The starting design is a 64-residue minibinder against a cutinase family protein from Actinomycetes.

Target sequence: MYSALQKKITGKTLSSYKVNYPADLSLTSAAQGNTDLVNHVKSQAAACPNQRFILVGYSQGANVVDNSIGISSAGAVVGSPIVATIPAALEPRVAAVLLFGNPIRAIGKSVTGTYQSRTIDFCAKGDPVCENGGGDVGAHLGYTANADAAATFAAGKV

Starting binder sequence: DEPFDVDEYLAALHAALAARLPDERSREELRAQFEALSDEQKANLAEMAEEGIFNRIIEVRPRQ

Modelled complex:
């Protein structure tokens, strides 16, 4: 993912931060990830006034991103309640949201509001995490195939 | 620090999906799907985790 973004985004300086949580599908893990993501955005926005962000989330990580932008993942597969949200004043700093195997999709939810036009949401056919009644668990393991399309989308937003 | 444990993640995902199914037949079908996962598919999950695709914040700044 990151290398695809580097190739497509020119004239900018890129770096990447790995959100600090175990990603073990527990409620505690999701709350930790939600808190760390929001805290990092706030800290970086304060330190670097012209910095923009691309948020990337896969599987439980998609729930973490959903919660962080104010879309509760509670009720979804491995979903959790929101414990932190990116402040409204910083919403313009988030250039793009890239979601893969997003569990809220299986319960009929999606990113809405301010972030909707800046979000791309990949759900592979048969992926039971994001497709209600999906019959192909292997589809949940194949999102490397979407990296180029996601990077093209994100490049158009920065 | 800890390497990503593919089998542990898949076991937890299996349990989370199974808990939402209404009957034993559906749970058996789900179990069969997990049992059919190839080593290549599991290696792909490990690669995604190592690359941090689970959660990344990409920071974009104007040129210095």
């Amino acid at each position: 993912m990151y290398s695809a973004l580097q190739k497509k985004i020119t004239g900018k300086t890129l770096s990447s931060y790995k959100v600090n949580y175990p990603a073990d599908l527990s409620l505690t893990s999701a709350a930790q990830g939600n808190t760390d993501l929001v805290n990092h955005v706030k800290s970086q926005a304060a330190a670097c006034p012209n910095q923009r962000f691309i948020l990337v989330g896969y599987s439980q990580g998609a729930n973490v991103v959903d919660n962080s932008i104010g879309i509760s993942s509670a009720g979804a597969v491995v979903g959790s309640p929101i414990v932190a949200t990116i402040p409204a004043a910083l919403e313009p700093r988030v250039a793009a949201v890239l979601l893969f195997g997003n569990p809220i999709r299986a319960i009929g939810k999606s990113v809405t509001g301010t972030y909707q036009s800046r979000t791309i949401d990949f759900c592979a056919k048969g992926d039971p995490v994001c497709e209600n009644g999906g019959g192909d668990v292997g589809a949940h393991l194949g999102y490397t195939a979407n990296a180029d399309a996601a990077a093209t989308f994100a490049a158009g937003k920065v | 620090d800890e390497p990503f444990d593919v089998d542990e993640y898949l076991a937890a995902l299996h349990a989370a999906l199974a808990a939402r199914l209404p009957d034993e037949r559906s749970r058996e079908e789900l179990r069969a799907q997990f049992e059919a996962l190839s080593d290549e598919q599991k290696a792909n999950l490990a690669e995604m985790a190592e690359e941090g695709i689970f959660n990344r914040i990409i920071e974009v700044r104007p040129r210095q």

The binder's three helices rest on a largely hydrophobic surface formed by target L25, Y58, V77, V129, V137 and L141. Its C-terminal strand runs between two target strands, making backbone hydrogen bonds to both. All structures and outcomes here are computed predictions, unverified by experiment.

## Step 1: positions 51, 55 and 58

With E to D at position 51, N to L at 55 and I to V at 58, predicted affinity increases. At the end of the third helix, binder D51 hydrogen-bonds to target M1, Y2 and S3, where the longer glutamate only grazed M1. In the strand, binder L55 gives up asparagine's hydrogen bonds but keeps its largely nonpolar neighbours, target V19, Y21, G61 and V64, which plausibly suit leucine. Binder V58 trades target S16 for L14. The individual contributions are unresolved, and all three edits enter the working design.

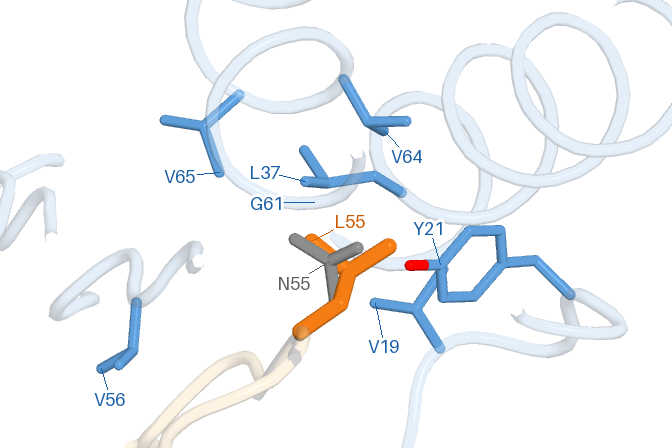
N to L at position 55 among target V19, Y21, G61 and V64, with the old side chain gray, the new one orange and target residues blue. Throughout, dashed lines are the polar contacts of just the one model drawn; the text follows the consensus of the predictions, so the two can differ.

## Step 2: positions 20 and 57

R to F at position 20 and I to F at 57 give a far poorer predicted binder. In the first helix, binder F20 cannot make arginine's hydrogen bond to the target G75 backbone. In the strand, binder F57 gains target V41 but loses V19 and L37, suggesting that a ring fits this pocket badly. Neither edit is kept.

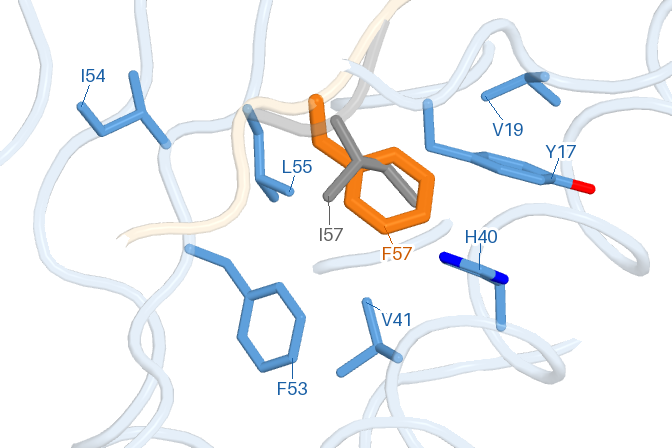
I to F at position 57, near target Y17, H40, V41 and F53.

## Step 3: positions 53 and 57

After I to V at position 53 and I to W at 57, the modelled interface deteriorates sharply. The smaller binder V53, in the loop before the strand, loses target M1, Y58 and F100. Binder W57 leaves target V19, L37, F53 and L55 for the more polar S15, Q44 and Q51, probably because it is too large for the pocket. Both are dropped.

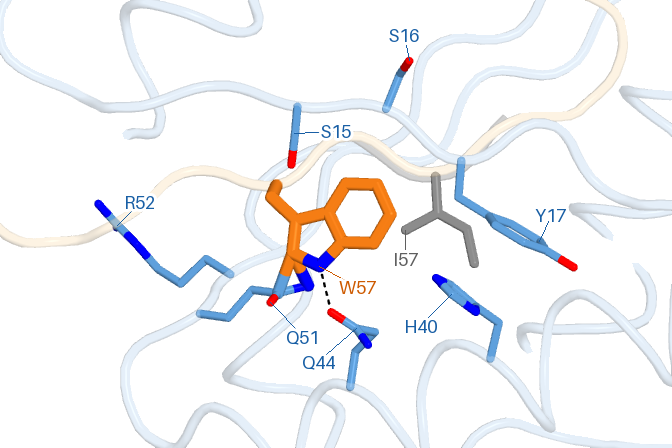
I to W at position 57, with the old binder laid onto the new pose, near target S15, Y17, Q44 and Q51.

## Step 4: positions 51, 54 and 62

D to N at position 51, F to L at 54 and P to A at 62 leave predicted affinity about level. Binder N51 retains backbone bonds to target M1 and Y2 but loses S3. Binder L54 still lies against target Y58, while binder A62 lets go of target N50. The set seems tolerated but is not adopted.

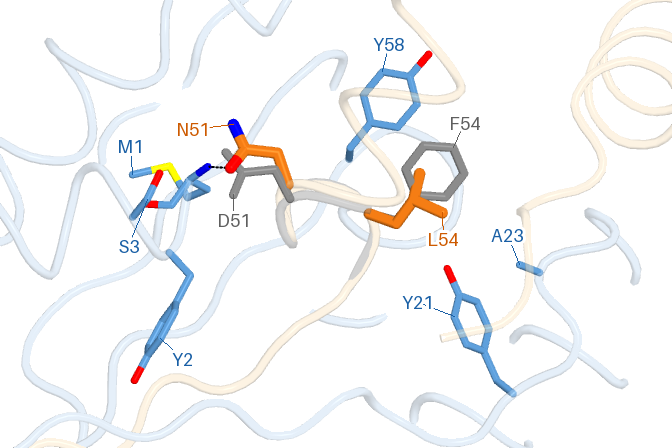
F to L at position 54 and D to N at 51, with target Y58, M1, Y2 and S3.

## Step 5: positions 20, 48 and 51

The design with R to F at position 20, M to E at 48 and D to E at 51 underperforms in silico. Binder E48, in the third helix, bonds to the backbone of target Y143 and T144 but loses methionine's packing on Y58 and L141; a charge may be costly on this hydrophobic patch. Binder E51 holds only target S3, and binder F20 again lacks the bond to target G75. None is kept.

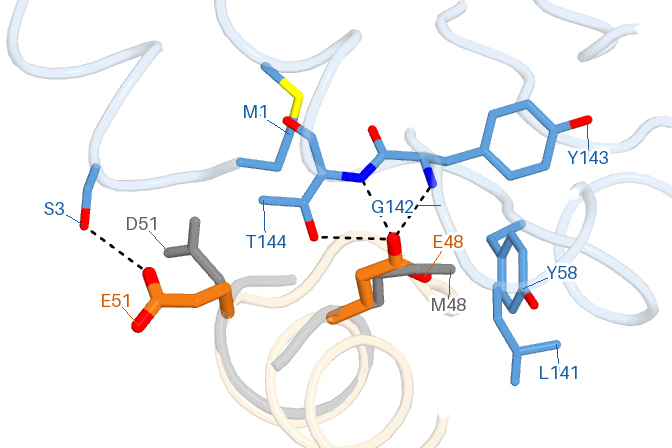
M to E at position 48 and D to E at 51, with target Y58, L141, Y143, T144 and S3.

## Step 6: positions 17, 34 and 55

Combining L to F at position 17, F to L at 34 and L to Y at 55 is expected to make a much weaker binder. Binder F17 keeps the same partners, but binder L34, in the second helix, hardly reaches target V137. Binder Y55 gains target A23 and a backbone bond to V19 while losing V64, perhaps because its ring cannot sit as deeply. The working design stands.

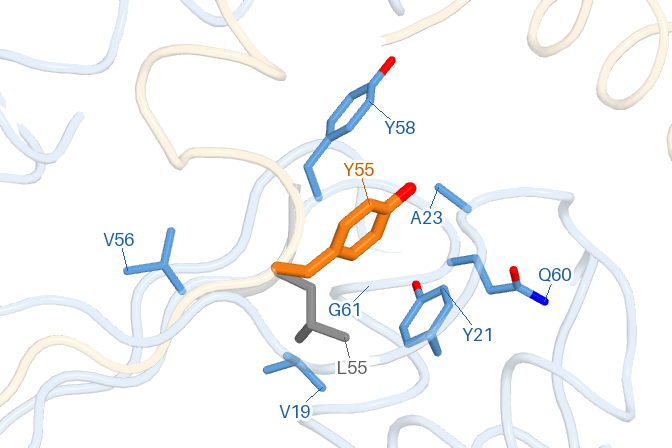
L to Y at position 55, beside target V19, Y21, A23 and G61.

## Step 7: positions 17, 48 and 62

Predicted affinity decreases with L to F at position 17, M to T at 48 and P to Y at 62. Binder F17 still meets target V77, P128 and V129, and binder Y62 moves from target N50 to K12, R52 and V158. The short binder T48 loses nearly all of methionine's packing, a plausible cause. These edits are discarded.

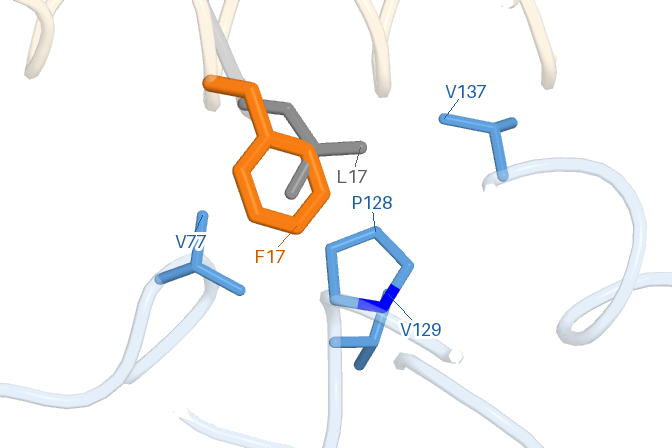
L to F at position 17, against target V77, P128 and V129.

## Step 8: positions 34 and 56

F to A at position 34 and R to Q at 56 yield a poorer predicted binder. Binder Q56 keeps the hydrogen bond to target S16 and removes a positive charge near K18, though it also stops packing there. Binder A34 loses target V137, and the nearby binder Q33 and L37 shed contacts too, so phenylalanine may brace this region. Neither is retained.

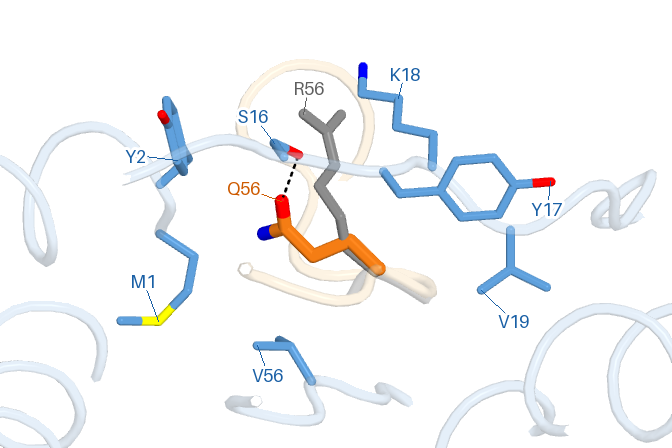
R to Q at position 56, near target S16, K18 and V56.

## Step 9: positions 51 and 52

With D to V at position 51 and G to Y at 52, the modelled interface deteriorates. Binder V51 loses the hydrogen bonds to the target's N-terminus. Binder Y52 rests on target M1, but binder I53 loses target F100 and its backbone bond to Y58, hinting that the loop needs glycine's flexibility. Both are set aside.

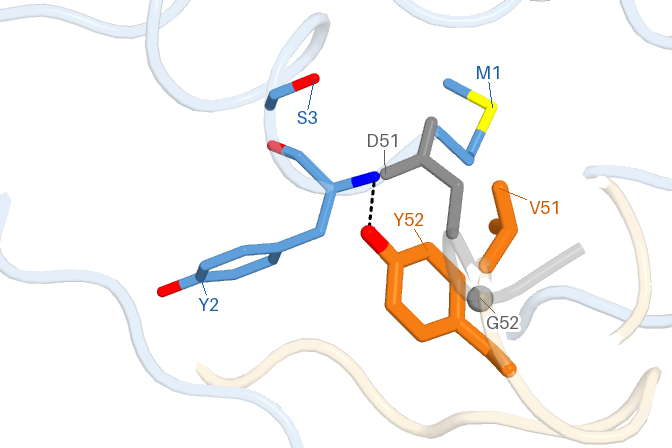
D to V at position 51 and G to Y at 52, beside target M1, Y2 and S3.

## Step 10: positions 9 and 47

The design carrying Y to F at position 9 and E to Q at 47 outperforms in silico. Binder F9, in the first helix, stays on target L25 but loses A23 and the hydrogen bond to S59. Binder Q47 touches target T144 just as glutamate did. The contacts do not explain the gain, although shedding a hydroxyl and a charge could make burial easier. Both join the working design.

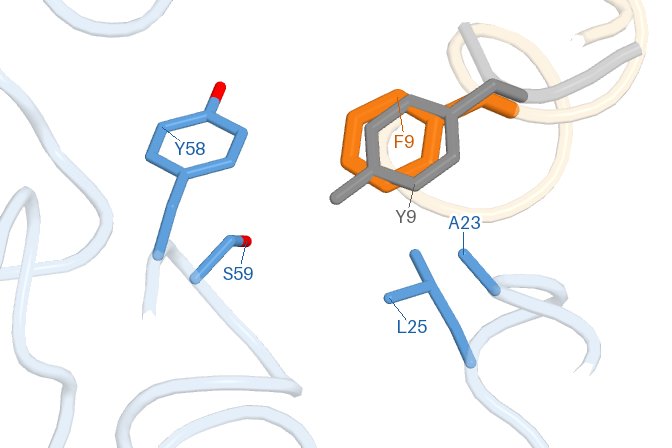
Y to F at position 9, near target A23, L25 and S59.

## Step 11: positions 13, 20 and 62

L to T at position 13, R to W at 20 and P to T at 62 lower predicted affinity. Binder W20 preserves the bond to target G75 and adds I107. However, binder T13 only brushes target L25 and binder T62 loses target N50, and these losses may outweigh the addition. None carries forward.

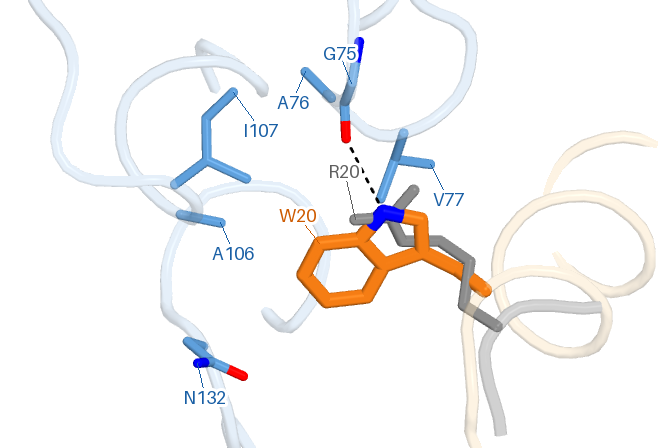
R to W at position 20, with target G75, V77 and I107.

## Step 12: positions 37 and 44

L to T at position 37 with N to Y at 44 is expected to give a weaker binder. Binder T37, in the loop after the second helix, keeps target L141 but loses V137, consistent with a shorter, more polar side chain. Binder Y44 adds bulk without firm contact. Both are left behind.

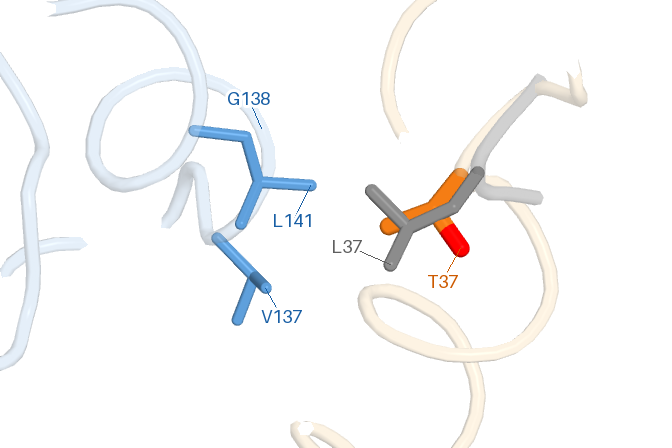
L to T at position 37, near target V137 and L141.

## Step 13: positions 12 and 17

Following A to I at position 12 and L to M at 17, predicted affinity is essentially unchanged. Binder I12 adds target D24 alongside L25, while binder M17 loses target V77. The effects may be small or may cancel, and the working design stays as it is.

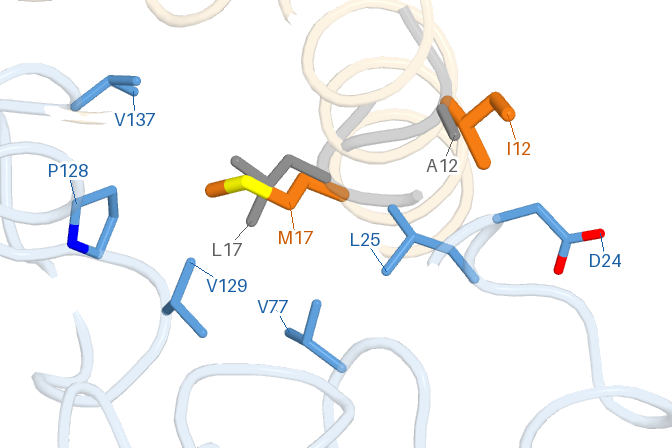
A to I at position 12 and L to M at 17, with target D24, L25, V77, P128 and V129.

## Step 14: positions 10 and 54

L to N at position 10 and F to A at 54 underperform in silico. The polar binder N10 scarcely touches target L141. Binder A54 keeps its backbone bond to target Y58 but no longer packs against Y58 or A23. Lost hydrophobic contact at either site could be responsible, and neither edit is kept.

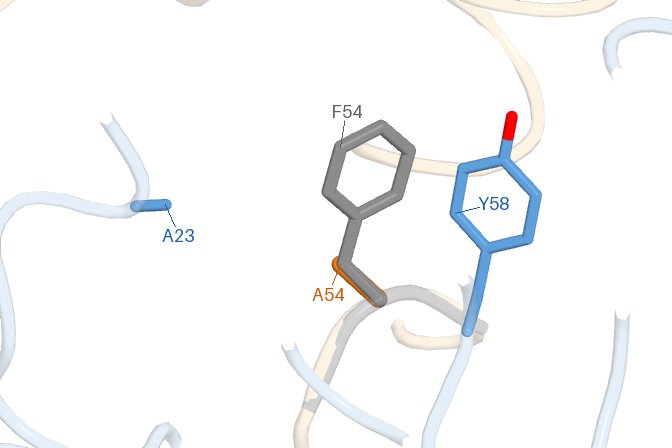
F to A at position 54, beside target A23 and Y58.

## Step 15: positions 41 and 53

With Q to H at position 41 and I to M at 53, the modelled interface improves. In the third helix, binder H41 settles on target G138 and L141, which glutamine only skimmed. Binder M53 exchanges packing on target Y58 for Y143 while holding M1, F100 and the backbone bond to Y58. Its flexible chain may suit this aromatic cluster, though either edit could supply the gain. Both enter the working design.

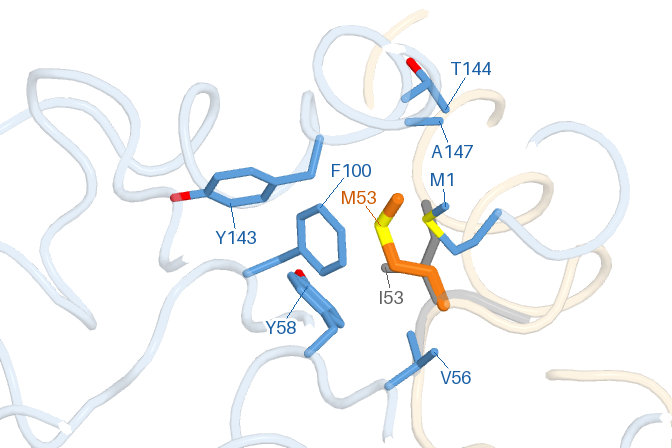
I to M at position 53, among target M1, Y58, F100 and Y143.

## Step 16: positions 44 and 61

N to W at position 44 and R to Y at 61 produce a much poorer predicted binder. Near the strand's end, binder Y61 keeps arginine's contacts with target T13, S15 and Q51. Binder W44 gains target Y58, L141, G142, Y143 and T144, but binder M48 loses target L141 and Y143, and binder Q47 loses target T144. Tryptophan may be crowding out its neighbours, although it is not tested alone. Neither edit is adopted.

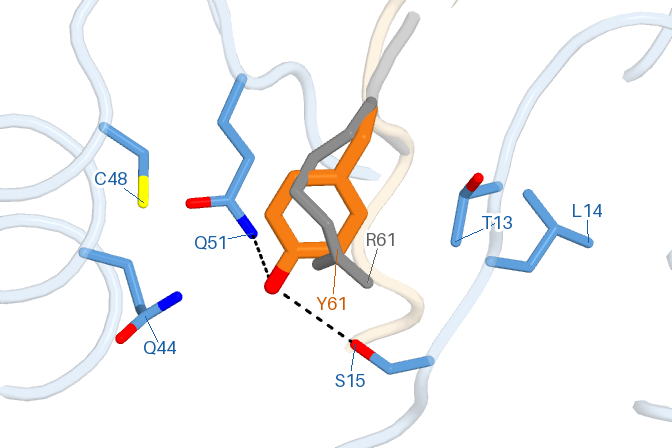
R to Y at position 61, beside target T13, S15 and Q51.

## The resulting design

The best design combines steps 1, 10 and 15. It has a confidently modelled interface and is expected to be a much stronger binder than the starting design.

Final binder sequence: DEPFDVDEFLAALHAALAARLPDERSREELRAQFEALSDEHKANLAQMAEDGMFLRIVEVRPRQ

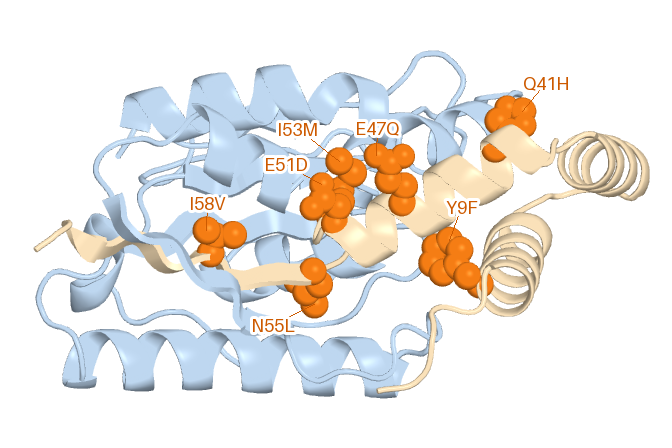
The final complex, with the target pale blue, the binder pale orange and side chains that differ from the start as orange spheres.

## What this target wants

Because every step combines edits, preferences at single positions remain inferences. The predictions favor a binder strand paired with the target's strands from positions 56 to 61, with aliphatic side chains at 55, 57, 58 and 60. Just before it, they favor D51 to hydrogen-bond with the target's N-terminus, glycine at 52, and sizeable hydrophobic residues at 53 and 54 around target Y58 and F100. Asparagine at 51 and leucine at 54 appear tolerated.

Across the helices, the predictions favor binder F9 and L13 on target L25, and binder L10, F34, L37, H41 and M48 over target V137 and L141, with neutral Q47 at the edge. They disfavor shrinking these hydrophobic side chains or making them polar, and placing aromatic rings at binder positions 44, 55 or 57, where extra bulk seems to displace existing packing.